Scientist: The starting design is a 67-residue minibinder against a NIPSNAP protein from Propionibacteriales. How does it sit?

Target, possibly one domain of the protein: MFFRCDRYVVVDGKADAFTAFFTRHVLPVREKYGARLVGRWQTEDEVEVLVIWAYESRQAAEEADRLVEQDPATAEARAFLERYLEPICVEQAQLPLYSTVPLGQTALRGLAFR

Starting binder: MKYLEESLLTLVDEKGEPFVIESVFFIVDGKEYLIRAKLYWKGKTYKGIDLDPNSPAYKIFRELRKQ

Predicted starting complex, target first:
Amino acid sequence: MFFRCDRYVVVDGKADAFTAFFTRHVLPVREKYGARLVGRWQTEDEVEVLVIWAYESRQAAEEADRLVEQDPATAEARAFLERYLEPICVEQAQLPLYSTVPLGQTALRGLAFR
Amino acid sequence: MKYLEESLLTLVDEKGEPFVIESVFFIVDGKEYLIRAKLYWKGKTYKGIDLDPNSPAYKIFRELRKQ
Repeated sequence: MFFRCDRYVVVDGKADAFTAFFTRHVLPVREKYGARLVGRWQTEDEVEVLVIWAYESRQAAEEADRLVEQDPATAEARAFLERYLEPICVEQAQLPLYSTVPLGQTALRGLAFR
Repeated sequence: MKYLEESLLTLVDEKGEPFVIESVFFIVDGKEYLIRAKLYWKGKTYKGIDLDPNSPAYKIFRELRKQ
């Protein structure tokens, strides 16, 4: 199991726009290629957002990234952002994460939002 | 039967900094409903934002709190 955190710094006042964009344009294409959403969290001021994904392996994550980039939905998402001419994020980073213990299904149950 | 269950998961970044993920479930007749999610990293507290207001779990929790 490979975990990765995507960290976003959102433009102040744009948290709802980020959530709408993420939900409509990011999540579906990531899930299409084998990403599992562990969760999404934000600071109280809504400026910093963390998204954690799980993949079968690091190699699966790398292949998923390649396929997502090639998917027409990704080009559509970019076109959507350009049409509004407003930035939603000022900063973005990716952080590989490692489990300190072997994960069972009970531990993964605590990771999933339903 | 109705009760709360907590789950804690720790992941670490490449620098060894922990991401501590706390989840609280409401258990109703063997079904699990996520009602609170928090993440702790670098001394900050992050609140879960994928508690979909239209999810069955969130709707059930809201109805139970109104009683």

Colleague: It lays its strands across the target's sheet. Binder V12, K47 and I49 form backbone hydrogen bonds with target Y98, Q42 and R40. Binder L11, F19, I21, L39, W41 and Y46 cover a largely hydrophobic surface that includes target F3, L50, L97 and the target's own W41, with salt bridges around it. All structures and binding effects here are model predictions, so experiments might disagree.

Scientist: The first candidate is E14->F + F25->D + L39->F. What happens?

Colleague: Predicted affinity falls. Binder F14 loses the glutamate's hydrogen bond to target Y98 and most of its packing. D25 trades packing against target R109 for a salt bridge, and F39 extends to target I52. Those gains apparently don't cover the losses, so the start remains the working design.

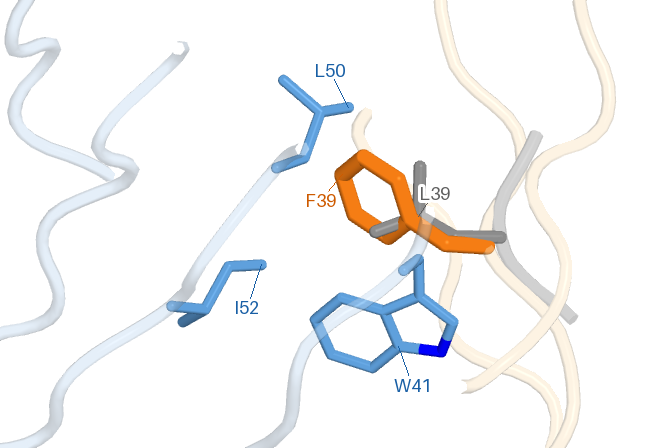
L39->F beside target W41, L50 and I52, with the old side chain gray, the new one orange and target residues blue. In every panel, a dashed line is a polar contact in that particular model; the discussion ignores those that don't recur across predictions.

Scientist: What about K38->L + Y46->F?

Colleague: The predicted effect is positive, and this becomes the working design. Binder F46 gives up the hydrogen bond to target E48 but keeps the tyrosine's packing, while L38, like the lysine, only grazes target W41. Elsewhere, binder E5, S7 and L9 gain contacts around target T106 and A107. Neither swap can be credited alone.

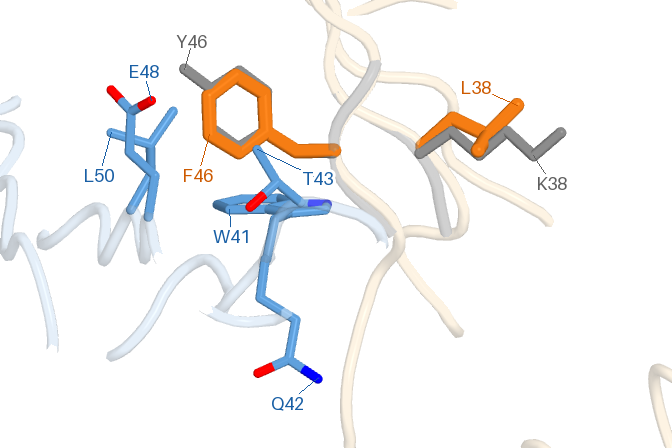
Y46->F + K38->L with target W41, Q42, T43, E48 and L50.

Scientist: And L39->W + K47->N?

Colleague: It is predicted to bind much more weakly. Binder N47 keeps the backbone bond to target Q42, and W39 adds target L97 to the leucine's contacts, but binder S7 and L9 leave target T106 and A107. The indole may be too bulky to fit without disturbing other parts of the interface.

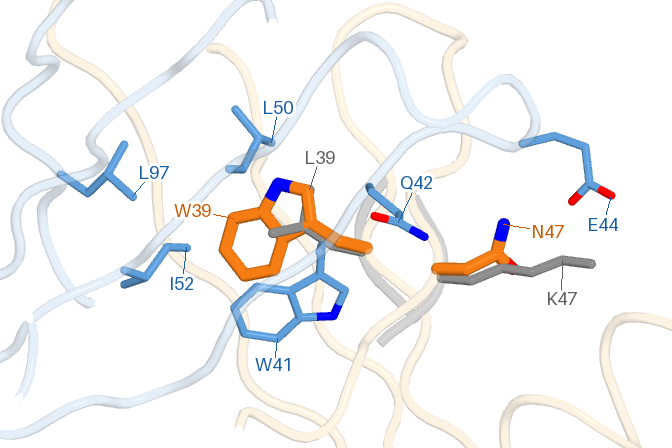
L39->W + K47->N among target W41, Q42, L50, I52 and L97.

Scientist: How does E14->M + F46->Y fare?

Colleague: That pair is expected to hurt. Binder M14 still lies against target P96 and Y98, and Y46 recovers its hydrogen bond to target E48. However, the pose shifts and contacts with target T106 and A107 are lost, which may outweigh the restored bond.

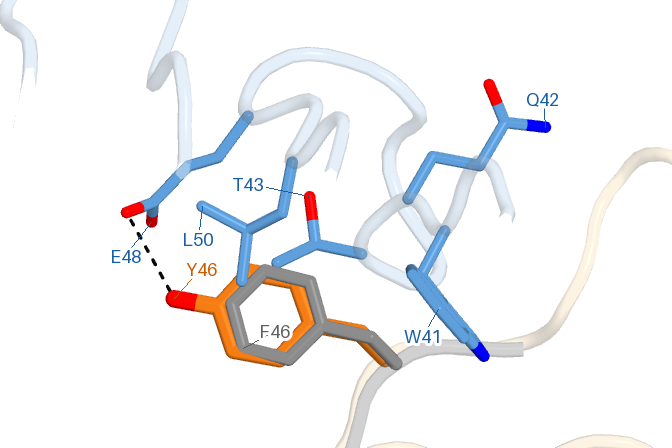
F46->Y next to target W41, Q42, T43, E48 and L50.

Scientist: What does L11->Y + K47->T do?

Colleague: Predicted affinity falls sharply. Binder Y11 keeps the leucine's neighbours, including target F3 and L97, and adds target I52, while T47 preserves the backbone bond. Contacts with target T106 and A107 disappear again. Burying a larger, hydroxyl-bearing ring in this greasy site could be costly.

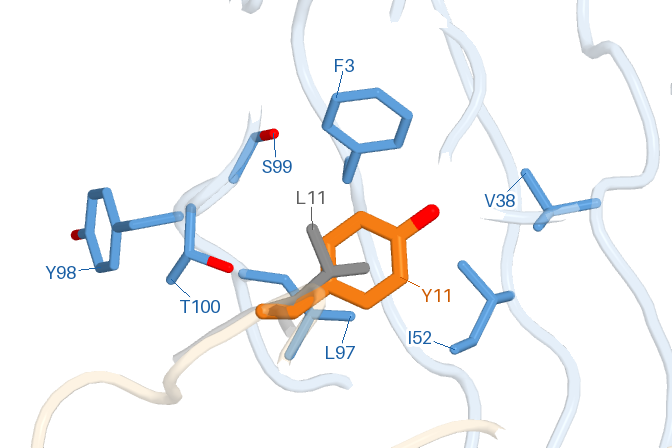
L11->Y amid target F3, I52, L97, Y98 and S99.

Scientist: And L11->F + K47->T?

Colleague: The predicted effect is negative, though less severe. Binder F11 and T47 keep the old contacts, but binder E5, D50 and L51 lose theirs with target T106, R40 and L27. Since this candidate and the previous one share T47, tyrosine's hydroxyl appears to carry the extra penalty. Phenylalanine's own effect isn't isolated.

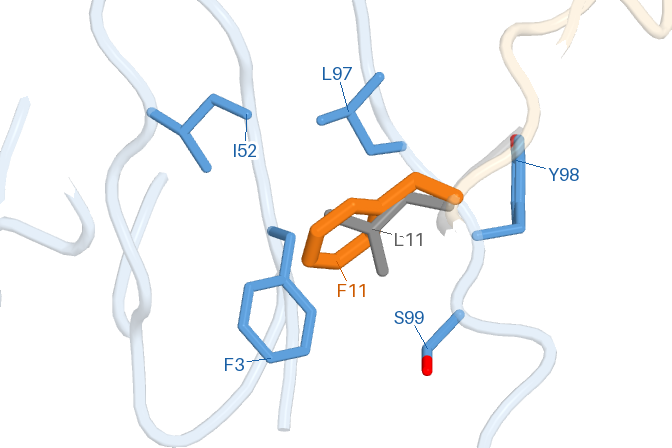
L11->F amid target F3, I52, L97, Y98 and S99.

Scientist: What comes of F46->Q + G48->W?

Colleague: This candidate is predicted to bind more weakly. Binder Q46 retains target W41 and T43 but loses the ring's contacts with target Q42, E48 and L50. Binder W48 leans on target W41, and the pose moves. A flexible, polar glutamine probably covers this patch less well than a flat ring.

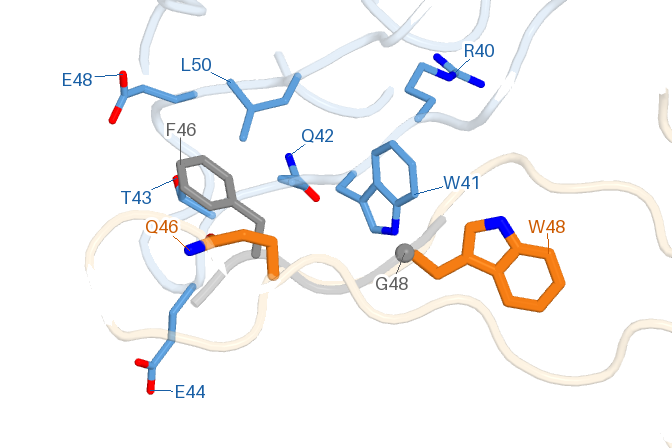
F46->Q + G48->W near target R40, W41, Q42, T43, E48 and L50.

Scientist: How about T10->V + L34->D + K47->H?

Colleague: Together they are expected to hurt. Binder V10 gains backbone bonding to target T100, and H47 adds contact with target E44. But D34 hardly reaches target R109, which the leucine rested against, and binder R36 loses contacts with target W41 and A107. An opposite charge nearby doesn't guarantee a salt bridge.

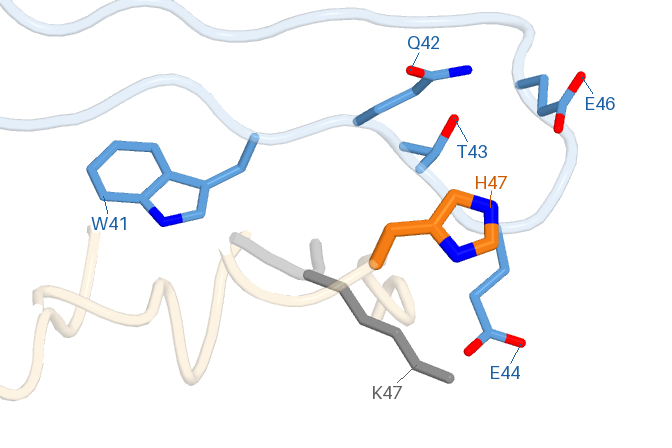
K47->H beside target Q42, T43 and E44.

Scientist: And D13->N + A37->N + I49->E?

Colleague: It is predicted to bind more tightly and becomes the working design. The contacts don't explain why. Binder positions 13 and 37 only brush the target before and after, while E49 gives up the isoleucine's packing and its backbone bond to target R40. Longer-range attraction between the glutamate and that arginine is possible, but speculative.

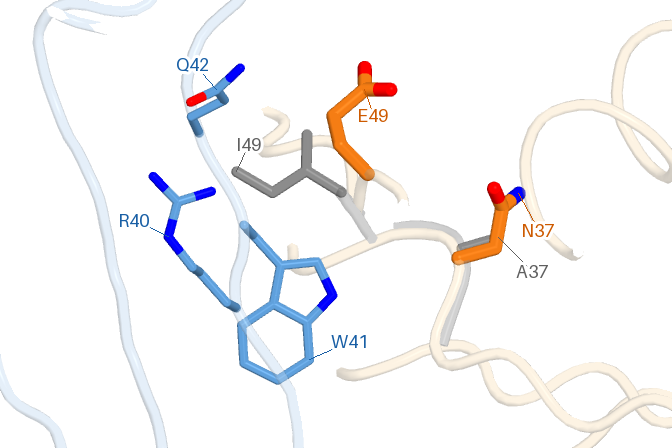
I49->E + A37->N with target R40, W41 and Q42.

Scientist: What happens with T10->L + K44->H?

Colleague: The predicted effect is strongly negative. Binder position 10 stays marginal, but H44 loses the lysine's salt bridge to target E48 and finds no stable partner. The pose shifts, shedding contacts with target T106, A107 and R109. Histidine is shorter and mostly neutral, so a lost charge anchor is a plausible cause.

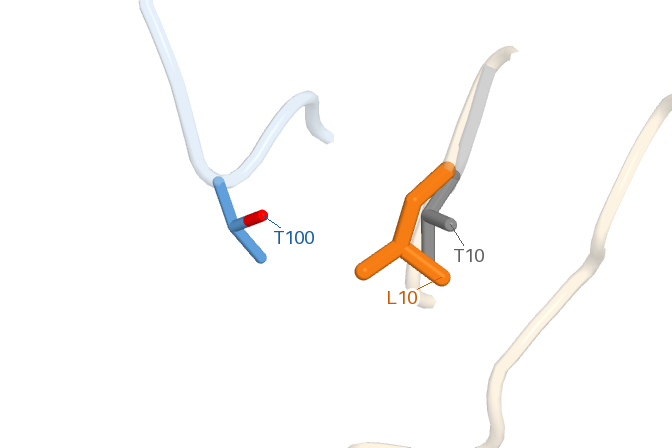
T10->L beside target T100.

Scientist: What about S7->E + N13->D + F46->Y?

Colleague: Predicted affinity is about unchanged, so the working design stays. Binder E7 adds hydrogen bonds to the backbone of target T106 and A107, Y46 bonds to target E48, and D13 remains peripheral. Meanwhile, binder E14 loses its bond to target Y98. New hydrogen bonds may bring little when they replace bonds to water.

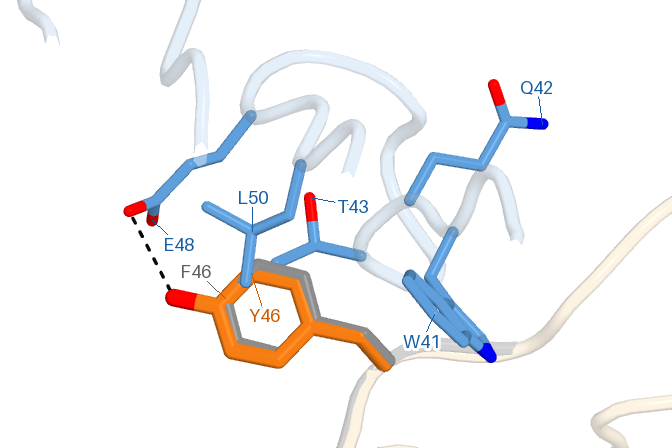
F46->Y against target W41, Q42, T43, E48 and L50.

Scientist: How does E5->D + I21->V do?

Colleague: Weaker binding is predicted. Each swap removes a carbon: binder D5 no longer hydrogen-bonds to target T106, while V21 still touches target W41. Binder L9 also leaves target L103. Reach seems to matter even when the chemistry is conserved.

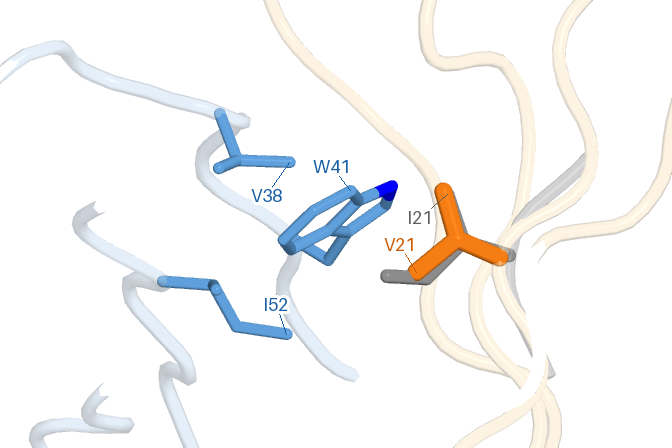
I21->V near target V38, W41 and I52.

Scientist: And E14->Q + F46->M?

Colleague: Predicted affinity falls. Binder Q14 still touches target Y98 but loses the hydrogen bond to it and the contact with target P96. M46 no longer reaches target E48, and binder L39 comes off target W41. Either the missing carboxylate or the missing ring could be responsible.

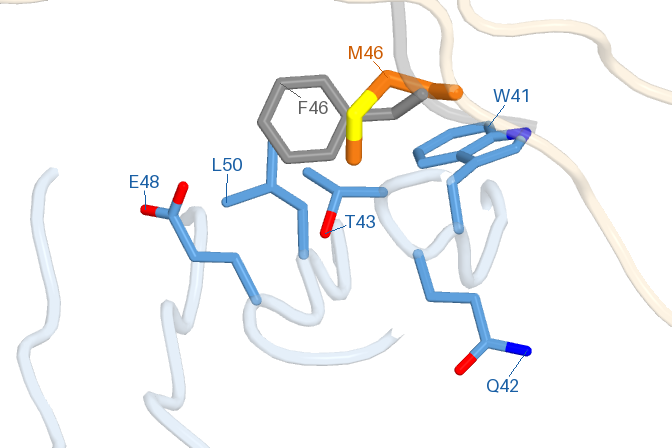
F46->M with target W41, Q42, T43, E48 and L50.

Scientist: What does L38->V + T45->I + K47->S give?

Colleague: The predicted effect is roughly neutral, and the swaps aren't kept. Binder positions 38 and 45 stay at the fringe. S47 keeps the backbone bond to target Q42 but loses the salt bridge to target E44, while binder E49 gains one with target R40. The lysine's bridge may be dispensable, or the new one may compensate.

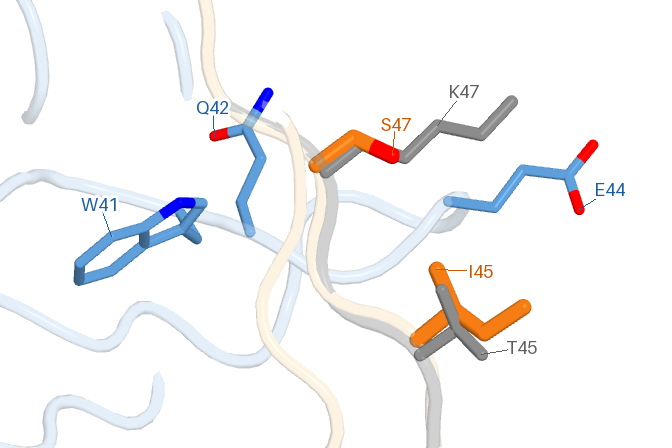
K47->S + T45->I near target W41, Q42 and E44.

Scientist: How about L11->I + I21->W + W41->F?

Colleague: They are expected to hurt a great deal. Binder I11 withdraws from the site formed by target F3, I52 and L97. W21 adds target V38, F41 exchanges target R7 for L95, and the binder shifts. Isoleucine branches nearer the backbone than leucine and may fit poorly, though the bulky W21 could also displace it.

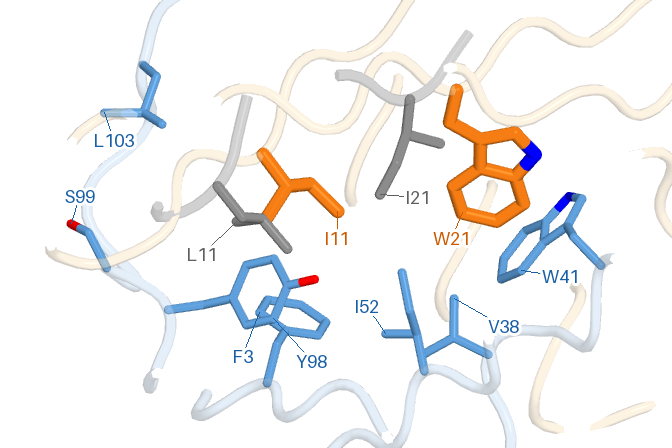
L11->I + I21->W among target F3, V38, W41, I52, Y98 and L103.

Scientist: What comes of R36->V + K47->S + G48->W?

Colleague: Much weaker binding is predicted. Binder V36 still touches target V38 and W41 but cannot replace the arginine's hydrogen bonds to the backbone of target V38, A107 and R109. S47 loses the links to target Q42 and E44, and W48 finds no lasting contact. Since S47 is tolerated in another candidate, the other swaps seem likelier causes.

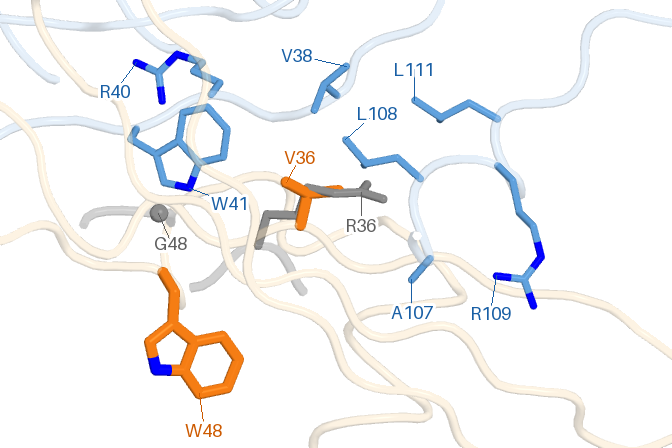
R36->V + G48->W with target V38, R40, W41, A107 and R109.

Scientist: And R36->E + G48->A?

Colleague: The predicted effect is negative. Binder E36 holds none of the arginine's contacts, while A48, like the glycine, only skims target R40 and W41. Arginine can donate hydrogen bonds to backbone carbonyls, whereas glutamate and valine side chains cannot, which could explain both results at this position.

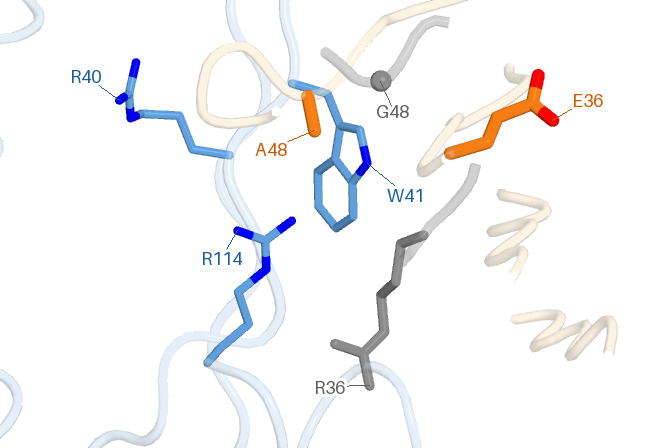
R36->E + G48->A near target R40, W41 and R114, with the old binder laid onto the new pose.

Scientist: What about W41->D + F46->L + K47->N?

Colleague: Predicted affinity falls steeply. The binder can't be placed reliably, so there are no new contacts to interpret. In the working design, binder W41 and F46 both cover target L50, and K47 pairs with target E44. Removing both rings and adding a charge probably undermines that hydrophobic patch.

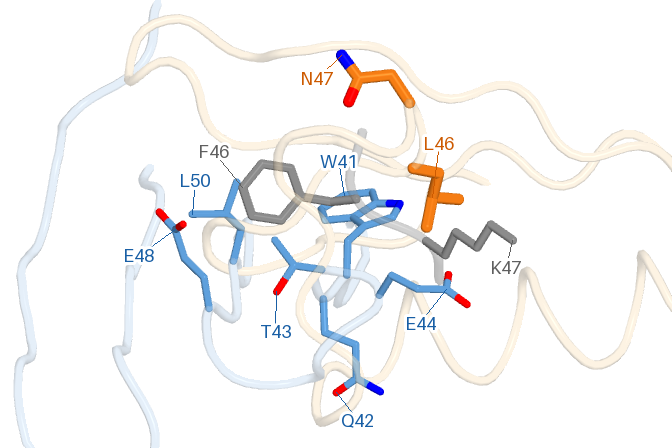
F46->L + K47->N near target W41, Q42, E44, E48 and L50, with the variant laid onto the earlier design's pose.

Scientist: Which design is best overall?

Colleague: The one carrying K38->L + Y46->F and D13->N + A37->N + I49->E. It has a confidently modelled interface and is predicted to bind much more tightly than the start.

Final binder: MKYLEESLLTLVNEKGEPFVIESVFFIVDGKEYLIRNLLYWKGKTFKGEDLDPNSPAYKIFRELRKQ

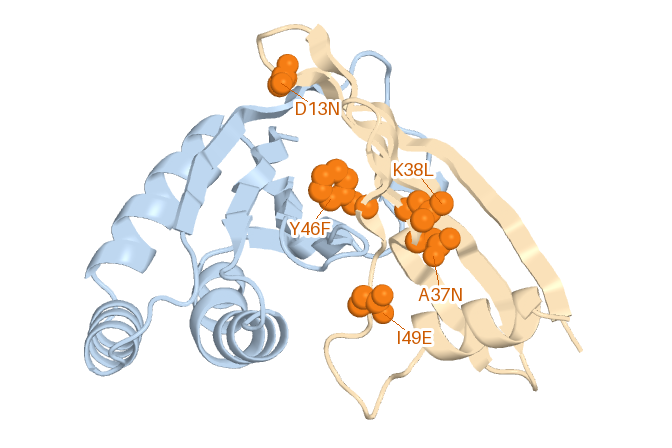
The final complex, with the target pale blue, the binder pale orange and side chains that differ from the start as orange spheres.

Scientist: So what does this target want from a binder?

Colleague: The swaps come in groups, so individual preferences are inferences. The predictions favor a closely fitted hydrophobic face: leucine at binder 11 against target F3, I52 and L97, medium aliphatic residues at binder 21 and 39 against target W41, and aromatic rings at binder 41 and 46 over target L50. Phenylalanine suits position 46, although tyrosine can be tolerated.

Around that face, they favor backbone pairing from binder 12 and 47, and polar side chains long enough to reach their partners: binder R36 to the target backbone, K44 to target E48, E14 to target Y98 and E5 to target T106. Binder N13, N37, L38 and E49 accompany the predicted gains without a clear structural reason.

The predictions argue against large rings at binder 11, 21, 39 or 48, removing the rings at 41 and 46, and shortening or neutralizing those polar anchors. They also tend to disfavor added contacts that come at the cost of the first strand's hold on target T106 and A107.